Target, an S1 motif domain-containing protein from a marine sediment metagenome: MIFPYTVGSAVEVKIASVSKNRTSLVIVCNHATATLYIRFSKGVAIANGFPIYSYGFVGLKIPEDDPTTDVWAISDTVGTQVRVYEGYGKEEQ

Starting binder, a nanobody: DVQLVESGGGLVQAGGSLRLSCAASGFTLDFYSMYWGRQAPGKGREWVSGILSNFGLTAYASSVKGRFTISRDNAKNTLYLQMNNLKPEDTALYYCARFILKKGETEPIEYWGQGTQVTVSS

Backbone model:
């Protein structure tokens, strides 16, 4: 299932909530120029976030990763479009 | 142990091509997002290209789109970066990277190799 979010530069946005049944999570910075910054707990800022560059992505998948986590995001650019894929059970197609 | 070893760098004239390799051990490439980064002398790290092949995702920095191609060979557990039409501004130390968020952790662990130098002469 793919969910859209709009992330700005002033206030962080929770783009994934804890879900213990989630087996994969993919986050895409769907913007031509923005850098999206993510953190796996509240309090994301440009100074502490993991950067996802323009059209870049991060993927978390069991068993090595914890795709059940919260994800908080902020961007260096107002109106940054973000796509979040949530997978459950077996791998999504 | 997770280990990433880059190779394939060298000196090449502008307009030339190189293919970089990143040999991975301690994990399988097909589950996780991987990326290439580069760092020119005196500059910060720049993300170049990423792949998450299980989801059919590839992405490129605008400065390299159309010239560079990321790929992988799961049998060799190796990530590649094909670099064509190289320019002097592509001169940098190139490294491959991967991060992991372990269960119960809020801080990911980022793994990267020592890098391979690419120098493009004008």
């Amino acid at each position: 299932m793919i969910f859209p979010y709009t992330v700005g530069s002033a206030v962080e946005v929770k783009i994934a909530s804890v879900s213990k049944n989630r087996t994969s999570l993919v986050i895409v910075c769907n913007h031509a120029t923005a850098t999206l910054y993510i953190r796996f707990s509240k309090g994301v800022a440009i100074a502490n976030g993991f950067p996802i560059y323009s059209y870049g992505f991060v993927g978390l998948k069991i068993p090595e990763d914890d795709p059940t986590t919260d994800v908080w995001a902020i961007s260096d650019t107002v109106g940054t479009q973000v796509r979040v894929y949530e997978g459950y059970g077996k791998e999504e197609q | 142990d997770v280990q990433l070893v880059e190779s394939g760098g060298g000196l090449v004239q502008a307009g030339g091509s190189l293919r970089l390799s990143c040999a991975a051990s301690g994990f399988t490439l097909d589950f996780y997002s991987m990326y290439w980064g580069r760092q020119a002398p005196g500059k910060g790290r720049e993300w170049v290209s990423g792949i998450l092949s299980n989801f059919g995702l590839t992405a490129y920095a605008s400065s390299v789109k159309g010239r560079f191609t990321i790929s992988r060979d799961n049998a060799k557990n190796t990530l590649y970066l094909q670099m064509n039409n190289l320019k002097p501004e592509d001169t940098a130390l190139y490294y491959c990277a991967r991060f992991i968020l372990k269960k119960g952790e809020t801080e990911p662990i980022e793994y990267w190799g020592q890098g391979t130098q690419v120098t493009v002469s004008s």

The target site is mostly strands, bearing hydrophobic residues such as Val26, Phe50, Phe57 and Leu60. Loops contribute Phe40 and the acidic Glu64, Asp65 and Asp66. Numbering runs sequentially along each chain, without an antibody scheme. All structures and binding effects here are computed, not measured.

## Mutant 1

In the binder's CDR3 loop, Leu101 rests against target Phe40, Leu60, Asp66 and Thr69, while its backbone hydrogen-bonds to Asp65 and Asp66. What does Leu101→Ile do?

Result: A predicted loss. The mutant cannot be placed reliably on the target; branching nearer the backbone may fit poorly here.

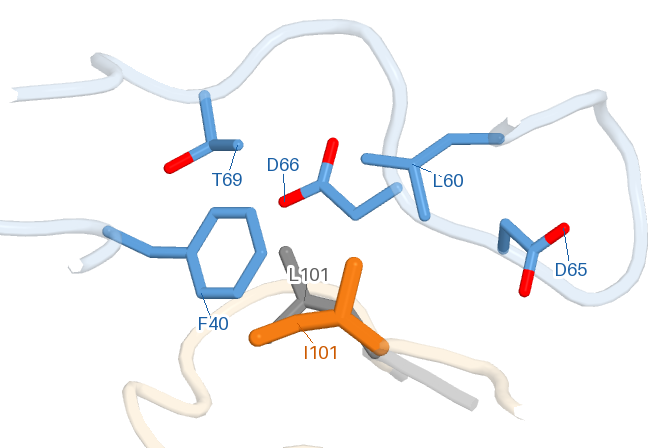
Leu101→Ile (old side chain gray, new orange) among target Phe40, Leu60, Asp65, Asp66 and Thr69 (blue). In every panel, a dashed line is a polar contact in that particular model; a bond that most other predictions lack is treated as absent in the text.

## Mutant 2

Binder Ser33 touches target Phe57 and hydrogen-bonds to the Gly59 backbone; binder Gly50 grazes that same ring. What follows from Ser33→Asp with Gly50→Leu?

Result: The pair brings a predicted loss, with no dependable binding geometry. Buried charge or crowding could be responsible, but neither mutation is tested alone.

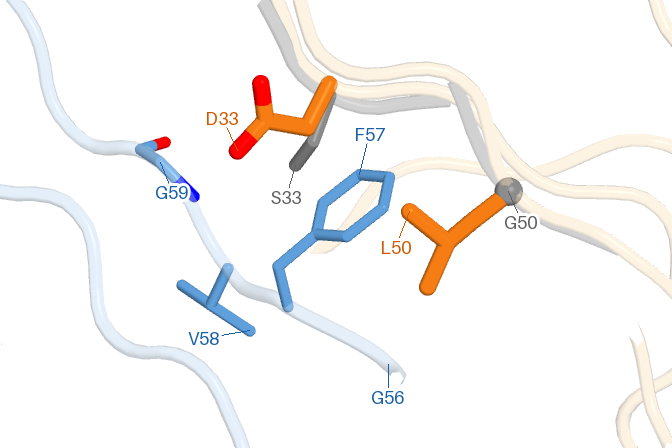
Ser33→Asp and Gly50→Leu, overlaid on the parent's pose, beside target Gly56 to Gly59.

## Mutant 3

Binder Tyr32 leans on target Glu64, and binder Ile100 brushes Glu64 and Asp65. How do Tyr32→Val and Ile100→Val fare?

Result: Predicted binding is essentially unchanged. Val32 makes no lasting contact and Val100 stays marginal, suggesting that the tyrosine contributes little.

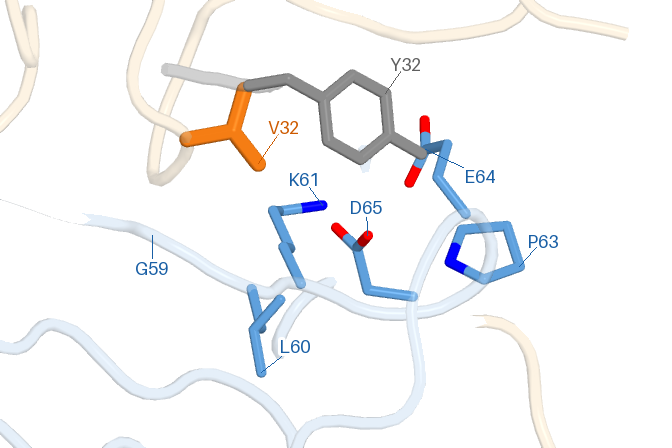
Tyr32→Val near target Lys61, Glu64 and Asp65.

## Mutant 4

Binder Lys102 only skims target Glu64 and Asp66. Does Lys102→Tyr matter?

Result: The prediction hardly moves. Tyrosine is equally peripheral, which probably explains the tolerance.

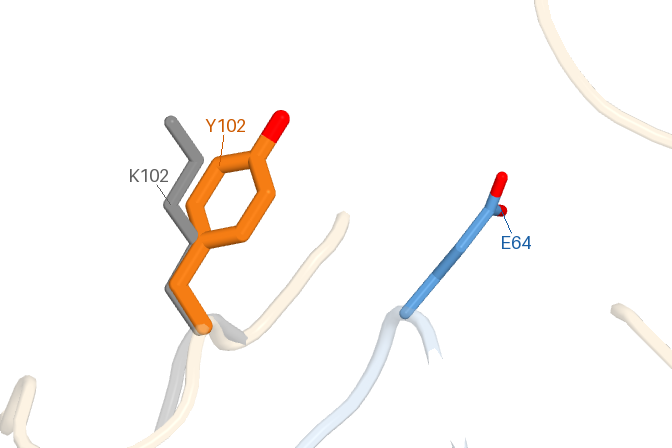
Lys102→Tyr beside target Glu64.

## Mutant 5

Binder Arg98 forms a salt bridge with target Asp65. What happens with Arg98→His?

Result: Neither gain nor loss is predicted. His98 has no stable target partner, so the bridge seems dispensable, perhaps because water competes for both charges.

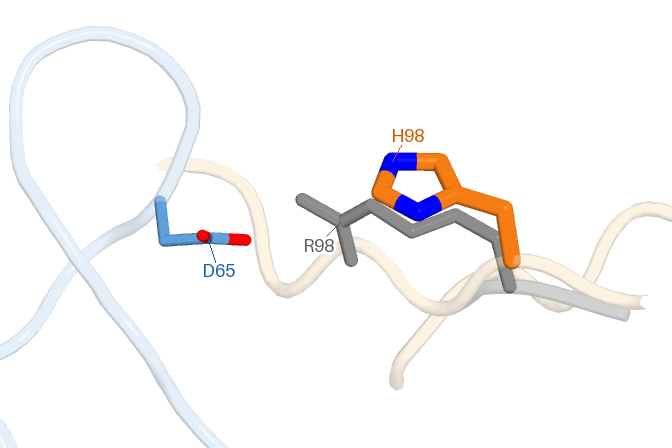
Arg98→His beside target Asp65.

## Mutant 6

Binder Leu57 lies against target Phe57, and binder Arg98 pairs with Asp65. What comes of Leu57→Phe plus Arg98→Gln?

Result: Predicted binding stays level. The new ring also reaches target Val28 and binder Tyr32 gains contacts, but the salt bridge disappears and binder Phe55 leaves target Val26. These shifts may offset each other.

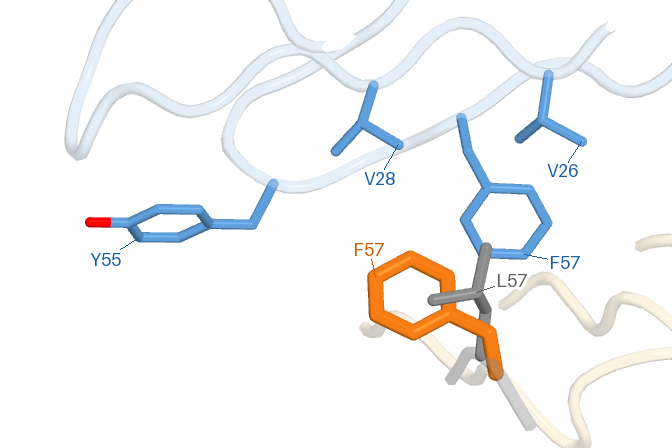
Leu57→Phe among target Val26, Val28, Tyr55 and Phe57.

## Mutant 7

How does Arg98→Lys, which keeps the binder's positive charge opposite target Asp65, compare with the parent sequence?

Result: It is about even in predicted binding. Lysine holds no persistent contact, again suggesting that the bridge adds little.

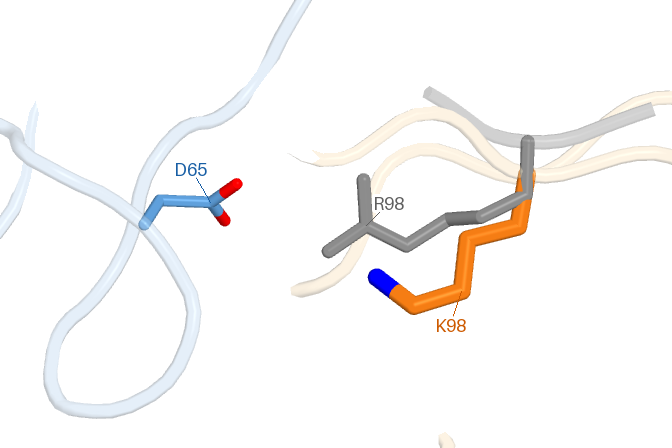
Arg98→Lys beside target Asp65.

## Mutant 8

Binder Pro108, in CDR3, touches target Phe40. What is the effect of Pro108→Leu?

Result: A predicted gain makes this the parent sequence. Leucine spans target Phe40 and Phe50. Binder Thr106 and Tyr35 gain hydrogen bonds to the target backbone at Phe40 and Phe57 respectively, while binder Phe99 gives up some packing. Greater hydrophobic reach and a freer backbone plausibly let the loop settle.

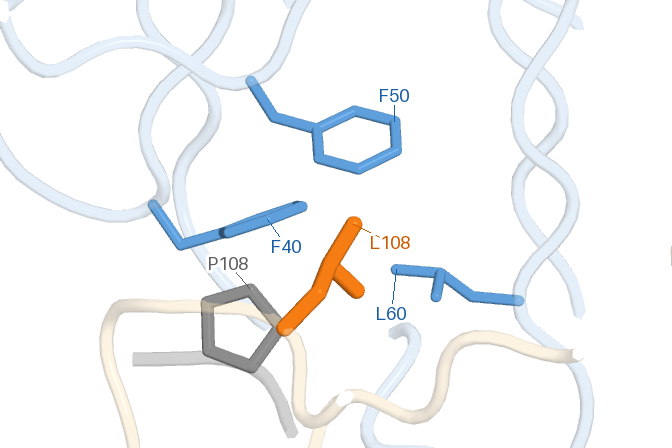
Pro108→Leu with target Phe40, Phe50 and Leu60.

## Mutant 9

Binder Leu52, in CDR2, sits against target Val26 and Phe57. How does Leu52→Ala fare?

Result: The mutation gives a predicted gain and is kept. Alanine retains only Phe57. Binder Tyr35 replaces Ser33 in bonding to the target's Gly59 backbone, and binder Leu108 and Glu110 reach target Val58 and Phe50 respectively. Less bulk may allow the whole face to seat better.

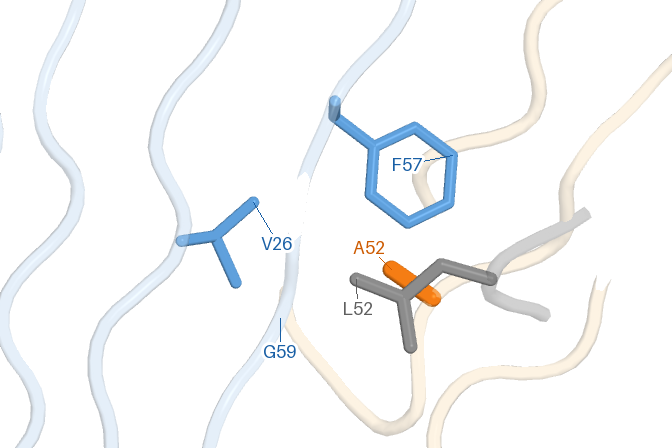
Leu52→Ala with target Val26, Phe57 and Gly59.

## Mutant 10

Binder Glu110, in CDR3, now lies along target Phe50. What does Glu110→His change?

Result: A loss is predicted. Histidine does not maintain the contact, possibly because its rigid ring cannot follow Phe50 as glutamate's flexible chain does.

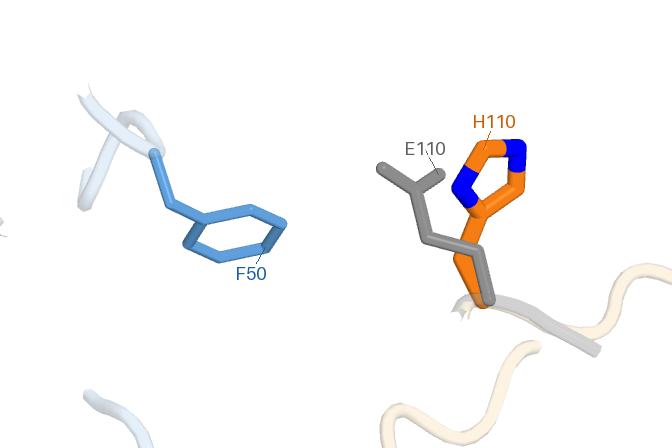
Glu110→His beside target Phe50.

## Mutant 11

The backbone of binder Phe31 hydrogen-bonds to target Lys61, and binder Asn54 bonds to target Ser24. What do Phe31→Tyr and Asn54→Ser do together?

Result: Both enter the parent sequence with a predicted gain. Tyr31 merely brushes Lys61, and Ser54 grazes Ser24 and Lys61. The contacts do not explain the gain, and neither mutation can be credited alone.

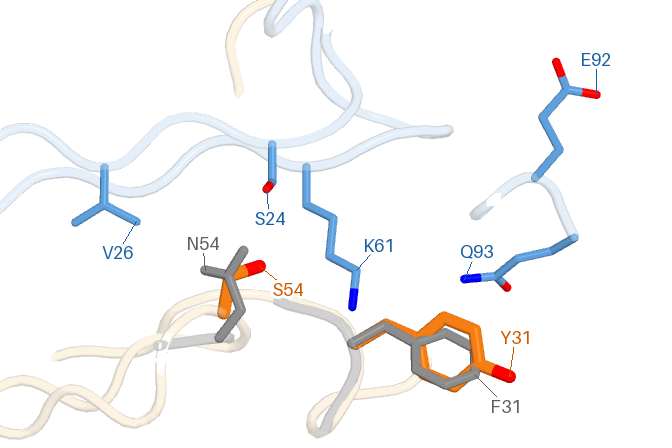
Phe31→Tyr and Asn54→Ser near target Ser24, Val26 and Lys61.

## Mutant 12

Binder Leu101 still nestles among target Phe40, Leu60, Asp66 and Thr69. What about Leu101→Tyr?

Result: This mutant shows a predicted loss. Tyrosine keeps leucine's contacts, but binder Thr106 loses its hydrogen bond to target Arg39 and its packing against Phe40 and Ser41. The larger ring may displace that part of CDR3.

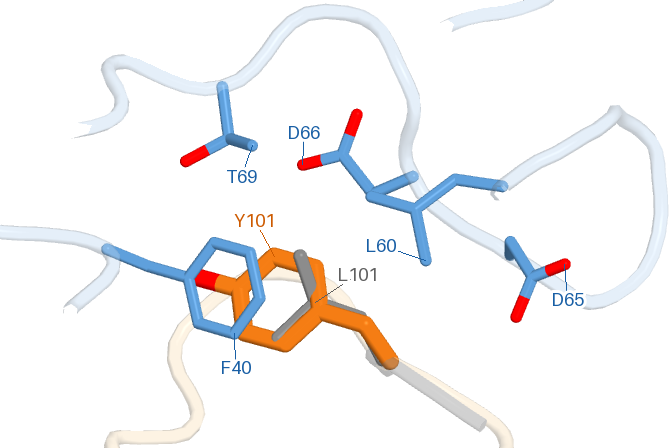
Leu101→Tyr among target Phe40, Leu60, Asp66 and Thr69.

## Mutant 13

Binder Ser53, in CDR2, scarcely reaches target Lys61. Does Ser53→Ala make a difference?

Result: No appreciable change is predicted. Alanine rests against Lys61, while target Glu64 trades its salt bridge with binder Arg98 for a hydrogen bond with Tyr32. The added contact is probably too small to matter.

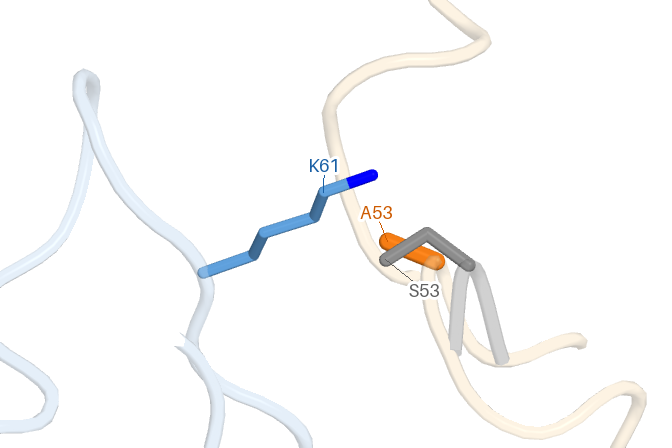
Ser53→Ala beside target Lys61.

## Mutant 14

Binder Leu57 now contacts target Val26 and Tyr85, while binder Leu101 occupies the patch around Phe40 and Leu60. What follows from Leu57→Met with Leu101→Gly?

Result: A large predicted loss. Methionine adds target Val28 and Phe57. Glycine keeps the backbone hydrogen bonds but loses all packing, and binder Thr106 loses contacts too. The vacated patch is the likelier cause, though the mutations are not separated.

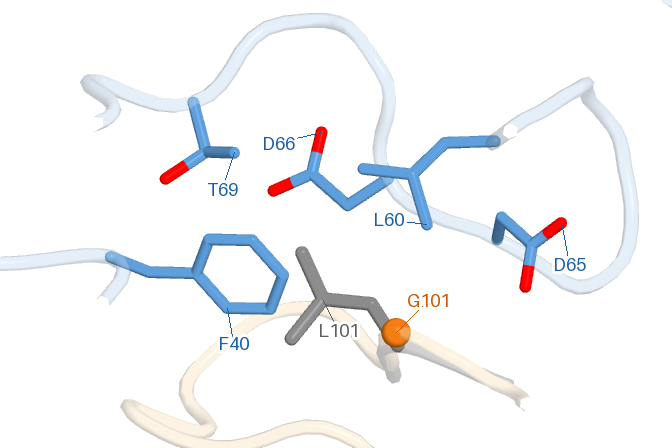
Leu101→Gly among target Phe40, Leu60, Asp66 and Thr69.

## Mutant 15

With binder Ser53 grazing target Lys61, and binder Leu57 on Val26 and Tyr85, how do Ser53→Gln and Leu57→Ile fare?

Result: The pair yields a predicted gain and carries forward. Glutamine hydrogen-bonds to target Ser24 and the Leu60 backbone while lying over Gly59 and Lys61. Isoleucine adds target Phe57, and binder Ser54 and Phe55 engage Ser24. Longer polar reach and snugger packing may both contribute.

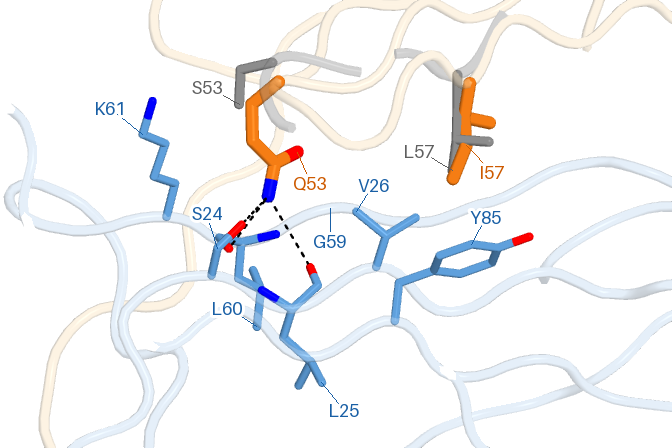
Ser53→Gln and Leu57→Ile with target Ser24, Val26, Leu60, Lys61 and Tyr85.

## Mutant 16

Binder Phe55, in CDR2, covers target Ser24, Val26, Tyr85 and Glu86. What does Phe55→His do?

Result: Predicted binding is much the same, so the parent sequence stands. Histidine keeps only Tyr85, but new contacts elsewhere, including binder Gln53 on target Val26, may compensate.

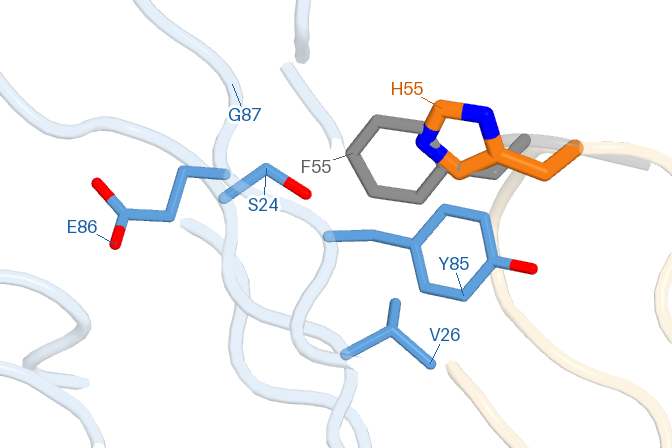
Phe55→His with target Ser24, Val26, Tyr85 and Glu86.

## The resulting design

Best sequence overall: DVQLVESGGGLVQAGGSLRLSCAASGFTLDYYSMYWGRQAPGKGREWVSGIAQSFGITAYASSVKGRFTISRDNAKNTLYLQMNNLKPEDTALYYCARFILKKGETELIEYWGQGTQVTVSS

It carries Phe31→Tyr, Leu52→Ala, Ser53→Gln, Asn54→Ser, Leu57→Ile and Pro108→Leu, giving a large predicted gain over the start and a confidently modelled interface.

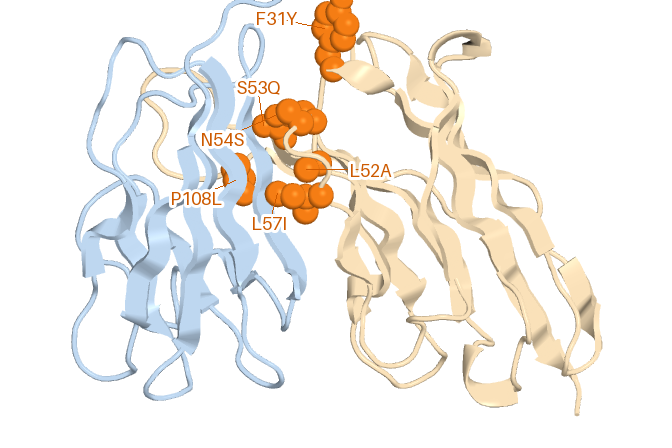
The final complex, target pale blue and binder pale orange, with mutated side chains as orange spheres.

## What this target wants

In CDR3, the predictions favor leucine at binder positions 101 and 108, covering target Phe40, Phe50, Val58 and Leu60, supported by Thr106 and Glu110. In CDR2, they favor a small alanine at 52 and, as a pair, polar Gln53 reaching the target backbone and hydrophobic Ile57 against target Val26, Phe57 and Tyr85. Binder Tyr31 with Ser54 is also favored, for unclear reasons. Binder Tyr35 and Trp47 supply aromatic contacts but are never varied.

The predictions disfavor isoleucine or tyrosine at binder position 101, Gly101 with Met57, His110, and Asp33 with Leu50. Positive charge at 98 or 102 makes little predicted difference despite the nearby acidic loop; well-fitted hydrophobic side chains and hydrogen bonds to the target backbone appear to matter more.